Biochemist: A tryptophan stands out among the helices at this site on our target, a Panacea domain-containing protein from Rhodopseudomonas. What are we looking at?

The target is: MTTFSTAPYDAREIANYLLDYADRKRLDLTQISLLKLIYFCHGWYLVYKERPLIKNEFEAWENGPVVRVVRDAFKHHGKFKIDTRASKFDLLTGEVLAVRPNLLPDDGKFVEEIFDLYQGFGPWDLRDLTHDEGSPWAKLWNSEEVIARFGMRIRDEEIRAHFSLKGIRNSV

The starting nanobody, numbered sequentially, is: QVQLQESGGGLVQAGGSLRLSCAASGSDISNYLVGWYRQAPGKQREFVAISSSVTTLYAGSVKGRFTISRDNAKNTVYLQMNSLEPEDTAVYYCNVIGGRSNYWGQGTQVTVSA

A model of the two together, with the target as the first chain:
């Protein structure tokens, strides 16, 4: 009998799911692409399901929203493609265990749809989308009221509002 | 640099259909995200559809009735709207995104009468 994980998921489960899907599509992901795709999956899920996709928090970093557990899992790849999978430390056994994605089928399909939506963008294009004027990241990063902006939490409410409105008018 | 011109809006009876067009000029938008948003009187703008070259997402309220498409040769985005309801009455905005560039059209009015 198969027991599925349910939302909100550990972000490393979503990361490994996205990496597995990318491999099936013969596409490479860097850590910047992976982190931003997780953010986009989470943002659209908030709009569609009105619930968080991942249980982890996003933080505002220089290159956009980051989930620390995912960043830490893949930081050693630097700018190169990811060819490993995220693991967890099991406090009871002291072992490092593989994180095996087992998303609900509908959630897996959703994550794949978001991947497909953004697959034509390179990592820096994905980063730039998160920097869009009025985005949750931009509100924190560019705020004169925020003194220590690196690592500040990006609230799900702000993410959901942004994805519901999707962009701000820039034309004259 | 990208200019967007919507067309195809108008007055239609409930149950009817309209096809909105959004012609882009200034740059090739083949690799951009394209989308449609709408704003009804007294409400905030809401997502309708967004598409890449590979896949498309729809708002739940329009799924099954609306279809976004594009013709890259004409540099144009479409929204086919079927089975229209009075609640679909709104100004519809075309949106095109590539990198940090976020372009909006001026909007086209769609009015669905009972």
């Amino acid at each position: 009998m198969t027991t599925f994980s349910t939302a909100p998921y550990d972000a490393r489960e979503i990361a490994n799911y996205l990496l597995d899907y990318a491999d099936r599509k013969r596409l490479d992901l860097t850590q910047i692409s992976l982190l931003k795709l997780i953010y986009f999956c989470h943002g659209w899920y908030l709009v569609y399901k009105e619930r968080p996709l991942i249980k982890n928090e996003f933080e505002a970093w220089e290159n956009g929203p980051v989930v620390r557990v995912v960043r830490d899992a893949f930081k050693h790849h630097g700018k190169f493609k990811i060819d490993t999978r995220a693991s967890k430390f099991d406090l009871l056994t002291g072992e490092v265990l593989a994180v095996r994605p087992n998303l609900l089928p509908d959630d897996g399909k959703f994550v794949e749809e978001i991947f497909d939506l953004y697959q034509g963008f390179g990592p820096w294009d994905l980063r730039d989308l998160t920097h869009d004027e009025g985005s949750p990241w931009a509100k924190l990063w560019n705020s004169e009221e925020v003194i220590a902006r690196f690592g500040m939490r990006i609230r799900d409410e702000e993410i959901r509002a942004h994805f519901s409105l999707k962009g701000i008018r820039n034309s004259v | 640099q990208v200019q967007l011109q919507e067309s195809g809006g108008g007055l239609v009876q409930a149950g009817g259909s309209l096809r909105l067009s959004c012609a882009a000029s200034g740059s090739d938008i083949s690799n951009y995200l394209v989308g449609w948003y709408r704003q009804a009187p007294g409400k905030q703008r809401e997502f309708v559809a967004i598409s890449s070259s590979v896949t498309t997402l729809y708002a739940g309220s329009v799924k099954g009735r609306f279809t976004i498409s594009r013709d890259n040769a004409k540099n144009t985005v479409y929204l086919q709207m079927n089975s229209l309801e009075p609640e679909d009455t709104a100004v519809y905005y075309c949106n095109v995104i590539g990198g940090r560039s976020n372009y909006w059209g001026q909007g086209t009015q769609v009015t669905v009468s009972a």

Structural biologist: That is the target's Trp44, which meets the nanobody's Phe47, Ile50 and Leu57. Every structure and binding verdict here comes from computation rather than experiment. Each round is compared with the reference, the best design so far.

Biochemist: Do the nanobody mutations Ser52Ala and Ile97Val together damage the interface?

Structural biologist: Yes, predicted binding suffers badly, and no reliable complex emerges. Ser52 in CDR2 hydrogen-bonds to the target's Asp116 backbone, which alanine's side chain cannot do. Valine shortens Ile97, which rests against the target's Leu129 from CDR3. Either could be responsible.

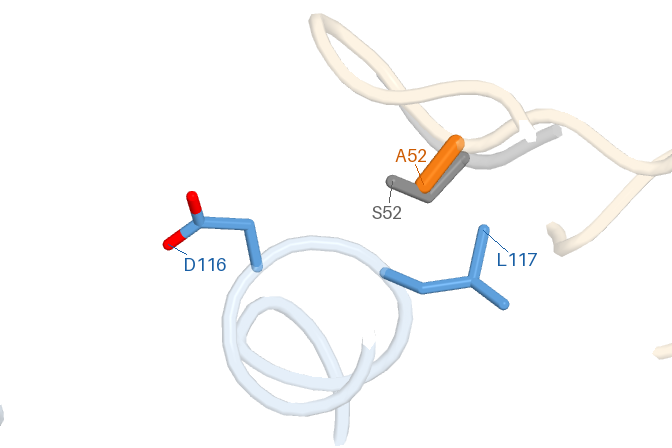
Ser52Ala beside target Asp116 and Leu117, with the old side chain gray, the new one orange and target residues blue. Here and below, any dashes link polar atoms that lie close in one sampled model; the text goes by what most predictions agree on, which may be fewer bonds.

Biochemist: What happens to binding with Leu33Ile?

Structural biologist: It is predicted to decrease, and the placement becomes uncertain. Leu33 in CDR1 nestles against the target's Leu117, Tyr118 and Phe121. Isoleucine is equally hydrophobic but branches nearer the backbone, so shape probably matters.

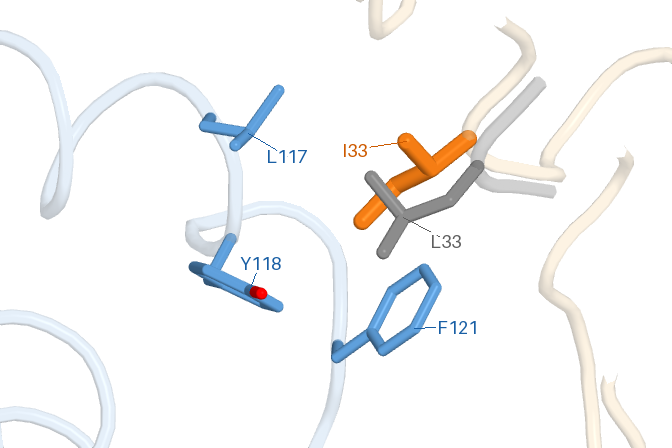
Leu33Ile with target Leu117, Tyr118 and Phe121.

Biochemist: Does Gly98Ala with Arg100Phe raise affinity?

Structural biologist: No, predicted affinity falls sharply, with no dependable binding mode. In CDR3, Gly98 grazes the target's Phe121 and Arg100 forms a salt bridge with its Asp128. Phenylalanine gives up that charge and alanine may strain the loop, but I cannot separate the effects.

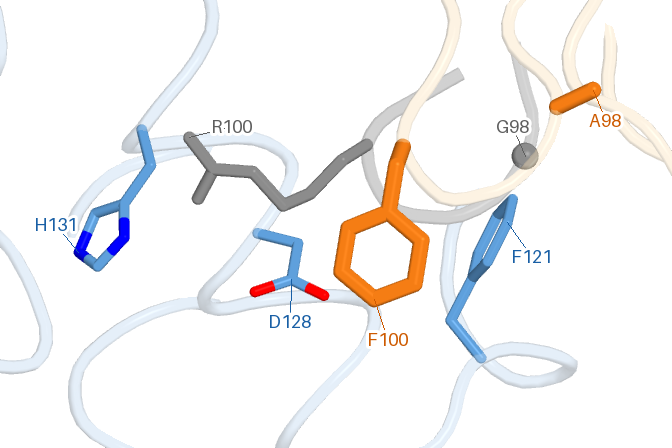
Arg100Phe and Gly98Ala with target Phe121, Asp128 and His131.

Biochemist: Do Ser52Tyr and Gly99Phe harm the interface?

Structural biologist: Yes, binding likely suffers greatly, and the model cannot place the nanobody with confidence. Ser52 sits against the target's Leu117, while Gly99 skims its Phe121, Asp125 and Leu129. Either new ring may lack room.

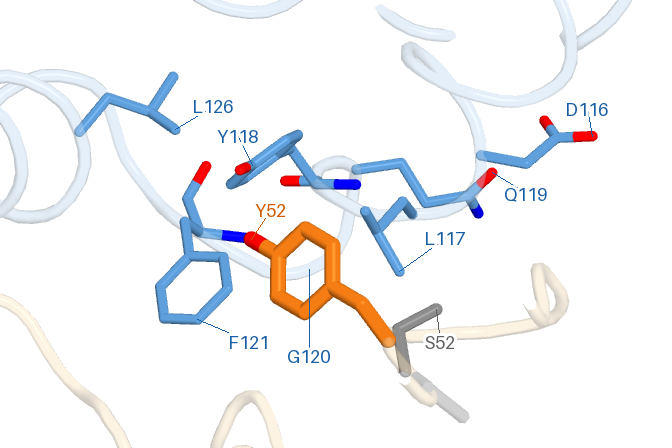
Ser52Tyr laid onto the earlier design's pose, near target Asp116, Leu117, Tyr118 and Phe121.

Biochemist: Suppose we introduce Ile97Glu. What happens?

Structural biologist: Predicted binding increases greatly, making this the reference. Glutamate keeps isoleucine's contact with the target's Leu129 and adds a salt bridge to its Lys166, which apparently outweighs the like charge of nearby target Asp132. The nanobody's Ser52 now bonds to the backbone of Leu117 instead of Asp116.

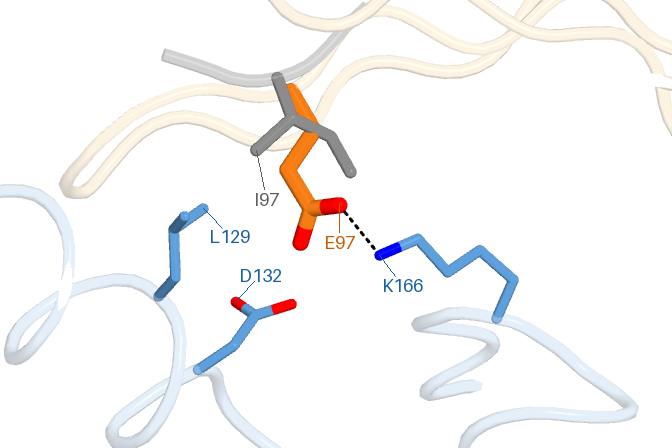
Ile97Glu with target Leu129, Asp132 and Lys166.

Biochemist: Is Ser52Thr a gain-of-affinity mutation?

Structural biologist: No, it reduces predicted affinity. Threonine keeps the hydrogen bond and contact with the target's Leu117, but the nanobody's Leu33 loses touch with Tyr118 and Phe121. The extra methyl may nudge that hydrophobic cluster apart.

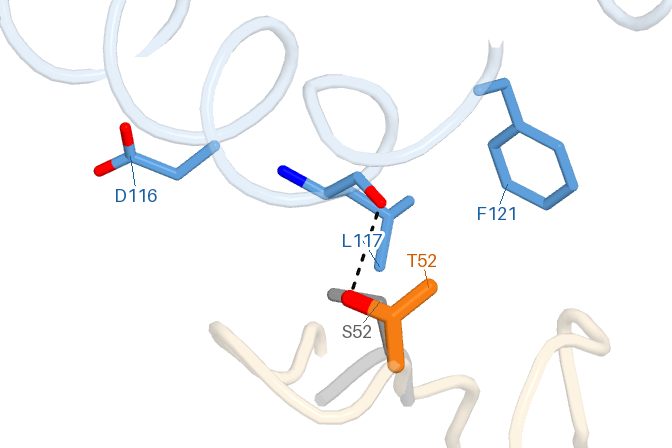
Ser52Thr with target Asp116, Leu117 and Phe121.

Biochemist: Does Val54Asn damage the interface?

Structural biologist: No, binding likely holds, and the reference stays. Both side chains lie against the target's Asp116 and Gln119, so this CDR2 position seems to accept a polar group.

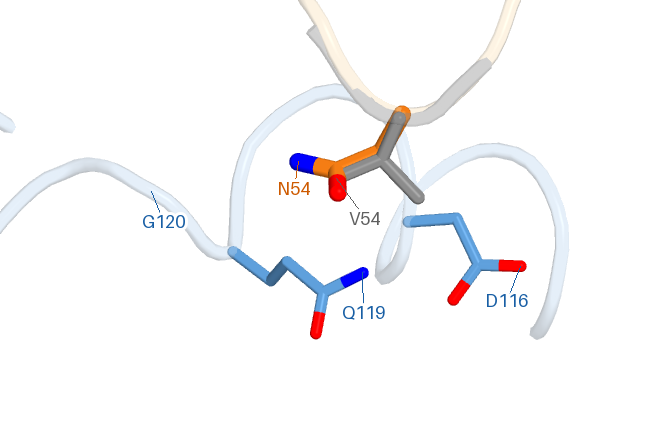
Val54Asn with target Asp116, Gln119 and Gly120.

Biochemist: How does binding respond to Leu33Asp?

Structural biologist: It drops steeply in the prediction, leaving no credible complex. Aspartate would put a charge where leucine meets the target's Leu117, Tyr118 and Phe121, probably shedding water with no partner to compensate.

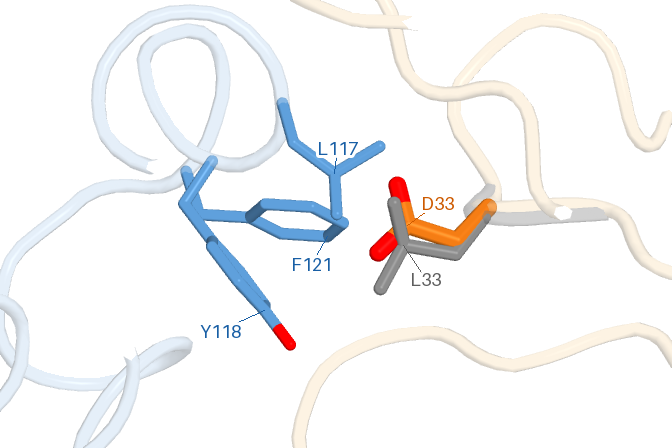
Leu33Asp laid onto the earlier design's pose, by target Leu117, Tyr118 and Phe121.

Biochemist: Does Thr55Gly improve affinity?

Structural biologist: No, predicted affinity is about unchanged, so we keep the reference. Threonine in CDR2 leans on the target's Asp116 and Leu117, which glycine only brushes. Elsewhere, the nanobody's Phe47 loses a backbone hydrogen bond to Ser164 and Val54 leaves Asp116, while Arg100 gains a bond to His131. The threonine looks dispensable.

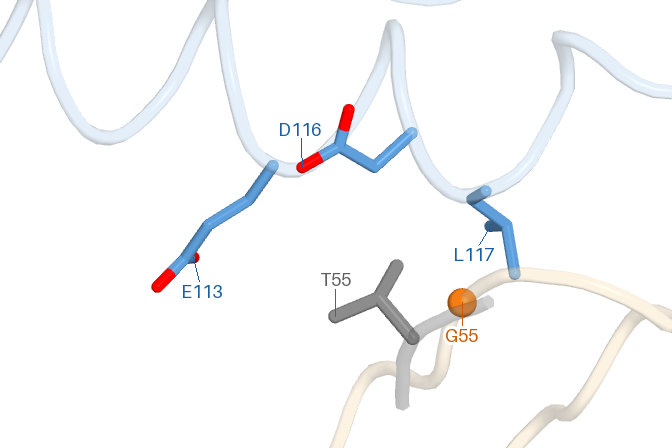
Thr55Gly with target Glu113, Asp116 and Leu117.

Biochemist: Does Thr55Gly combined with Leu57Phe hurt the interface?

Structural biologist: No, it likely benefits binding, and both mutations enter the reference. Leu57 in CDR2 touches the target's Trp44, Tyr48, Ile114 and Leu117. Phenylalanine trades Leu117 for Phe110, settling among aromatic neighbours. Beyond the shifts seen with Gly55 alone, the nanobody's Leu33 reaches Leu129, Lys63 forms a salt bridge with Glu113, and Phe47 leaves Tyr48. Since glycine alone is neutral, the ring probably drives the gain, though it may need the glycine.

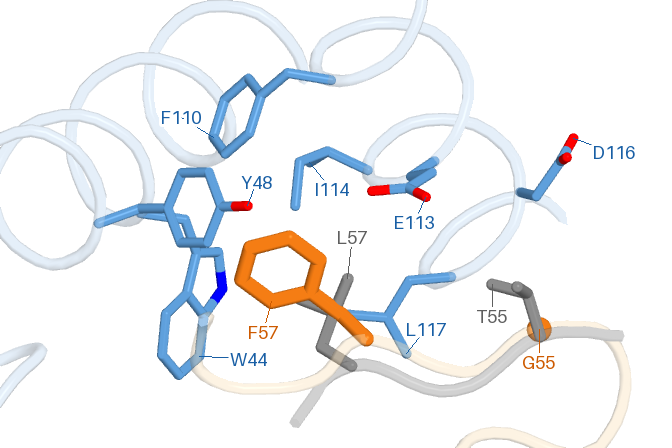
Leu57Phe and Thr55Gly with target Trp44, Tyr48, Phe110, Ile114 and Leu117.

Biochemist: What does Tyr32Arg do to binding?

Structural biologist: Predicted binding stays put, as does the reference. Either side chain at this CDR1 position makes only glancing contact with the target's Phe121. The nanobody's Arg100 loses its hydrogen bond to His131 at no evident cost.

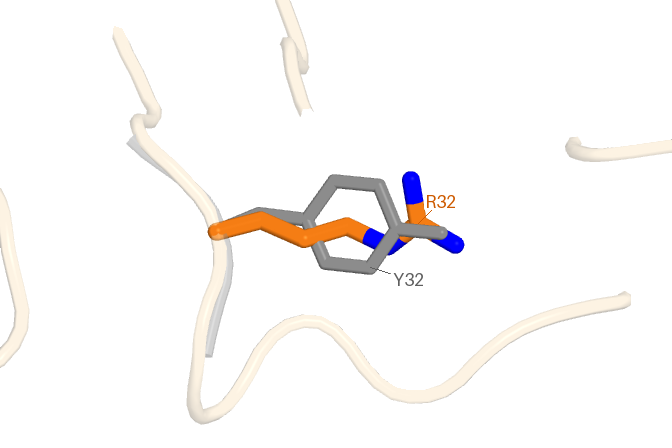
Tyr32Arg, with no target residue close enough to be drawn.

Biochemist: Is Asn95Tyr an affinity gain?

Structural biologist: No, computed affinity declines. Asn95, at the base of CDR3, scarcely reaches the target's Lys166. Tyrosine presses against it, and the nanobody's Tyr37 gains a hydrogen bond to the Phe163 backbone. Those added contacts do not explain the loss.

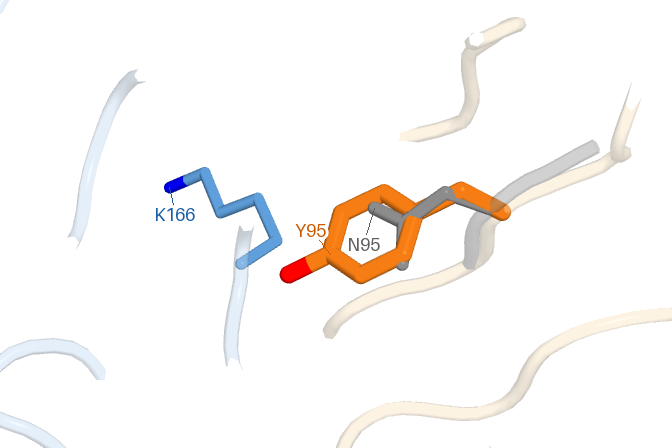
Asn95Tyr with target Lys166.

Biochemist: Does Leu33Val weaken the interface?

Structural biologist: Yes, predicted binding suffers severely, with no trustworthy arrangement. Leucine now spans the target's Leu117, Tyr118, Phe121 and Leu129. Valine is shorter and branches early like isoleucine, so it probably cannot fill that space.

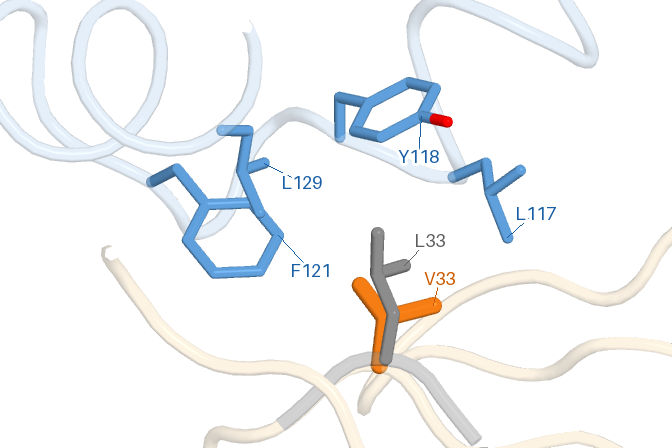
Leu33Val with target Leu117, Tyr118, Phe121 and Leu129.

Biochemist: And what happens with Leu33Tyr?

Structural biologist: Expected binding decreases sharply, again without a reliable complex. Tyrosine may be too long for the same patch. Taken together, the mutations here suggest a need for leucine's particular shape as well as its hydrophobicity.

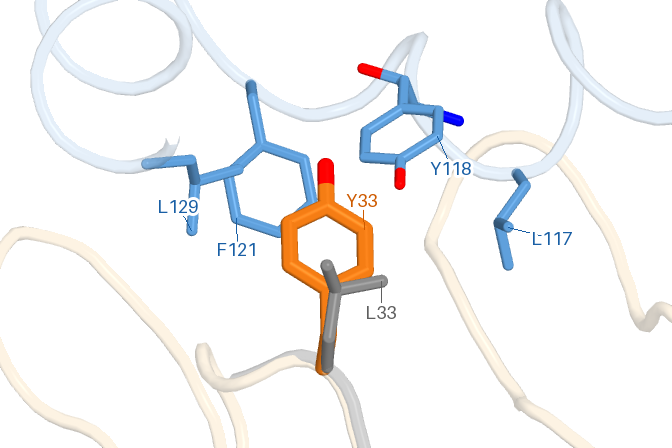
Leu33Tyr laid onto the earlier design's pose, by target Leu117, Tyr118, Phe121 and Leu129.

Biochemist: Does Val54His raise affinity?

Structural biologist: Yes, predicted affinity improves, and it joins the reference. Histidine lies against the target's Gln119 just as valine does, while the nanobody's Arg100 loses its hydrogen bond to His131. The ring might cover the glutamine better, but the contacts show no clear cause.

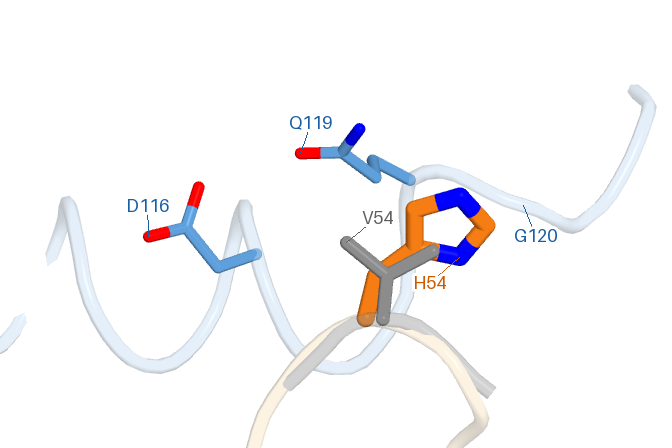
Val54His with target Asp116, Gln119 and Gly120.

Biochemist: Does Ile50Arg damage the interface?

Structural biologist: Yes, binding likely suffers heavily, and no convincing placement remains. Ile50 in CDR2 sits against the target's Trp44 and Leu117. A long, charged side chain presumably fits poorly into that nonpolar contact.

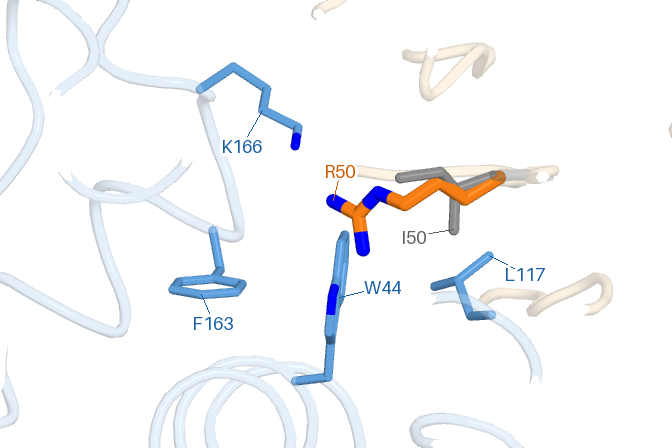
Ile50Arg laid onto the earlier design's pose, near target Trp44, Leu117, Phe163 and Lys166.

Biochemist: What happens if we introduce Gly55Asn?

Structural biologist: Predicted binding decreases greatly. Asparagine makes fuller contact than glycine with the target's Asp116 and Leu117, and hydrogen-bonds to the Glu113 backbone. But the nanobody's Lys63 loses its salt bridge to Glu113, Arg100 leaves His131, and Asn102 loses a bond to the Lys166 backbone. Threonine is tolerated here in an earlier design, so I suspect the new bond shifts the whole nanobody, rather than bulk alone being at fault.

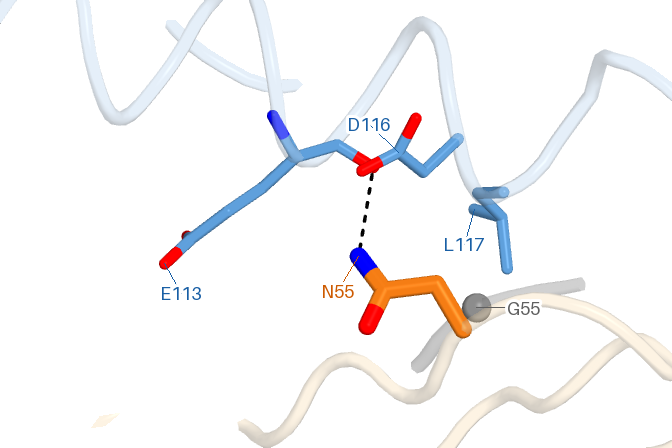
Gly55Asn with target Glu113, Asp116 and Leu117.

Biochemist: Which design comes out best overall?

Structural biologist: The one carrying Val54His, Thr55Gly, Leu57Phe and Ile97Glu. It is predicted to bind far better than the start, with a confidently modelled interface.

Its sequence is: QVQLQESGGGLVQAGGSLRLSCAASGSDISNYLVGWYRQAPGKQREFVAISSSHGTFYAGSVKGRFTISRDNAKNTVYLQMNSLEPEDTAVYYCNVEGGRSNYWGQGTQVTVSA

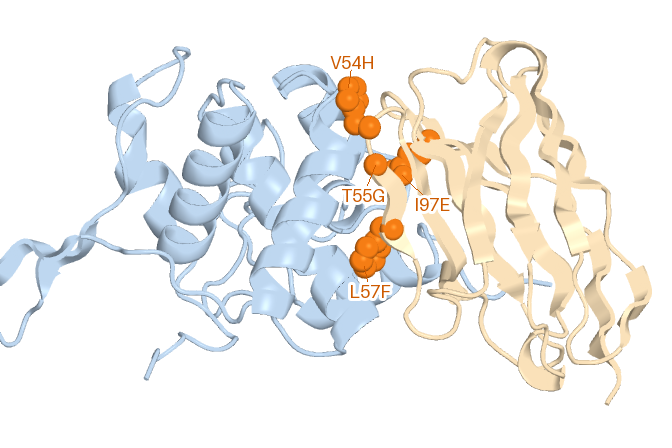
The final complex, with the target pale blue, the nanobody pale orange and side chains that differ from the start as orange spheres.

Biochemist: So what does this target want from a binder?

Structural biologist: The predictions favor a closely fitted hydrophobic core. That means leucine at nanobody position 33 against the target's Leu117, Tyr118, Phe121 and Leu129, isoleucine at 50 against Trp44 and Leu117, and phenylalanine at 57, alongside Gly55, among Trp44, Tyr48, Phe110 and Ile114. A small serine at 52 bonds to the target's backbone, and histidine suits 54, beside Gln119.

Around that core they favor complementary charge, above all the nanobody's Glu97 facing Lys166. Its Arg100 also pairs with Asp128 and its Lys63 with Glu113, though neither is tested alone. They disfavor reshaping Leu33, placing charge at 33 or 50, enlarging Ser52, and putting asparagine at 55 or tyrosine at 95, where added local contacts come with weaker predicted binding.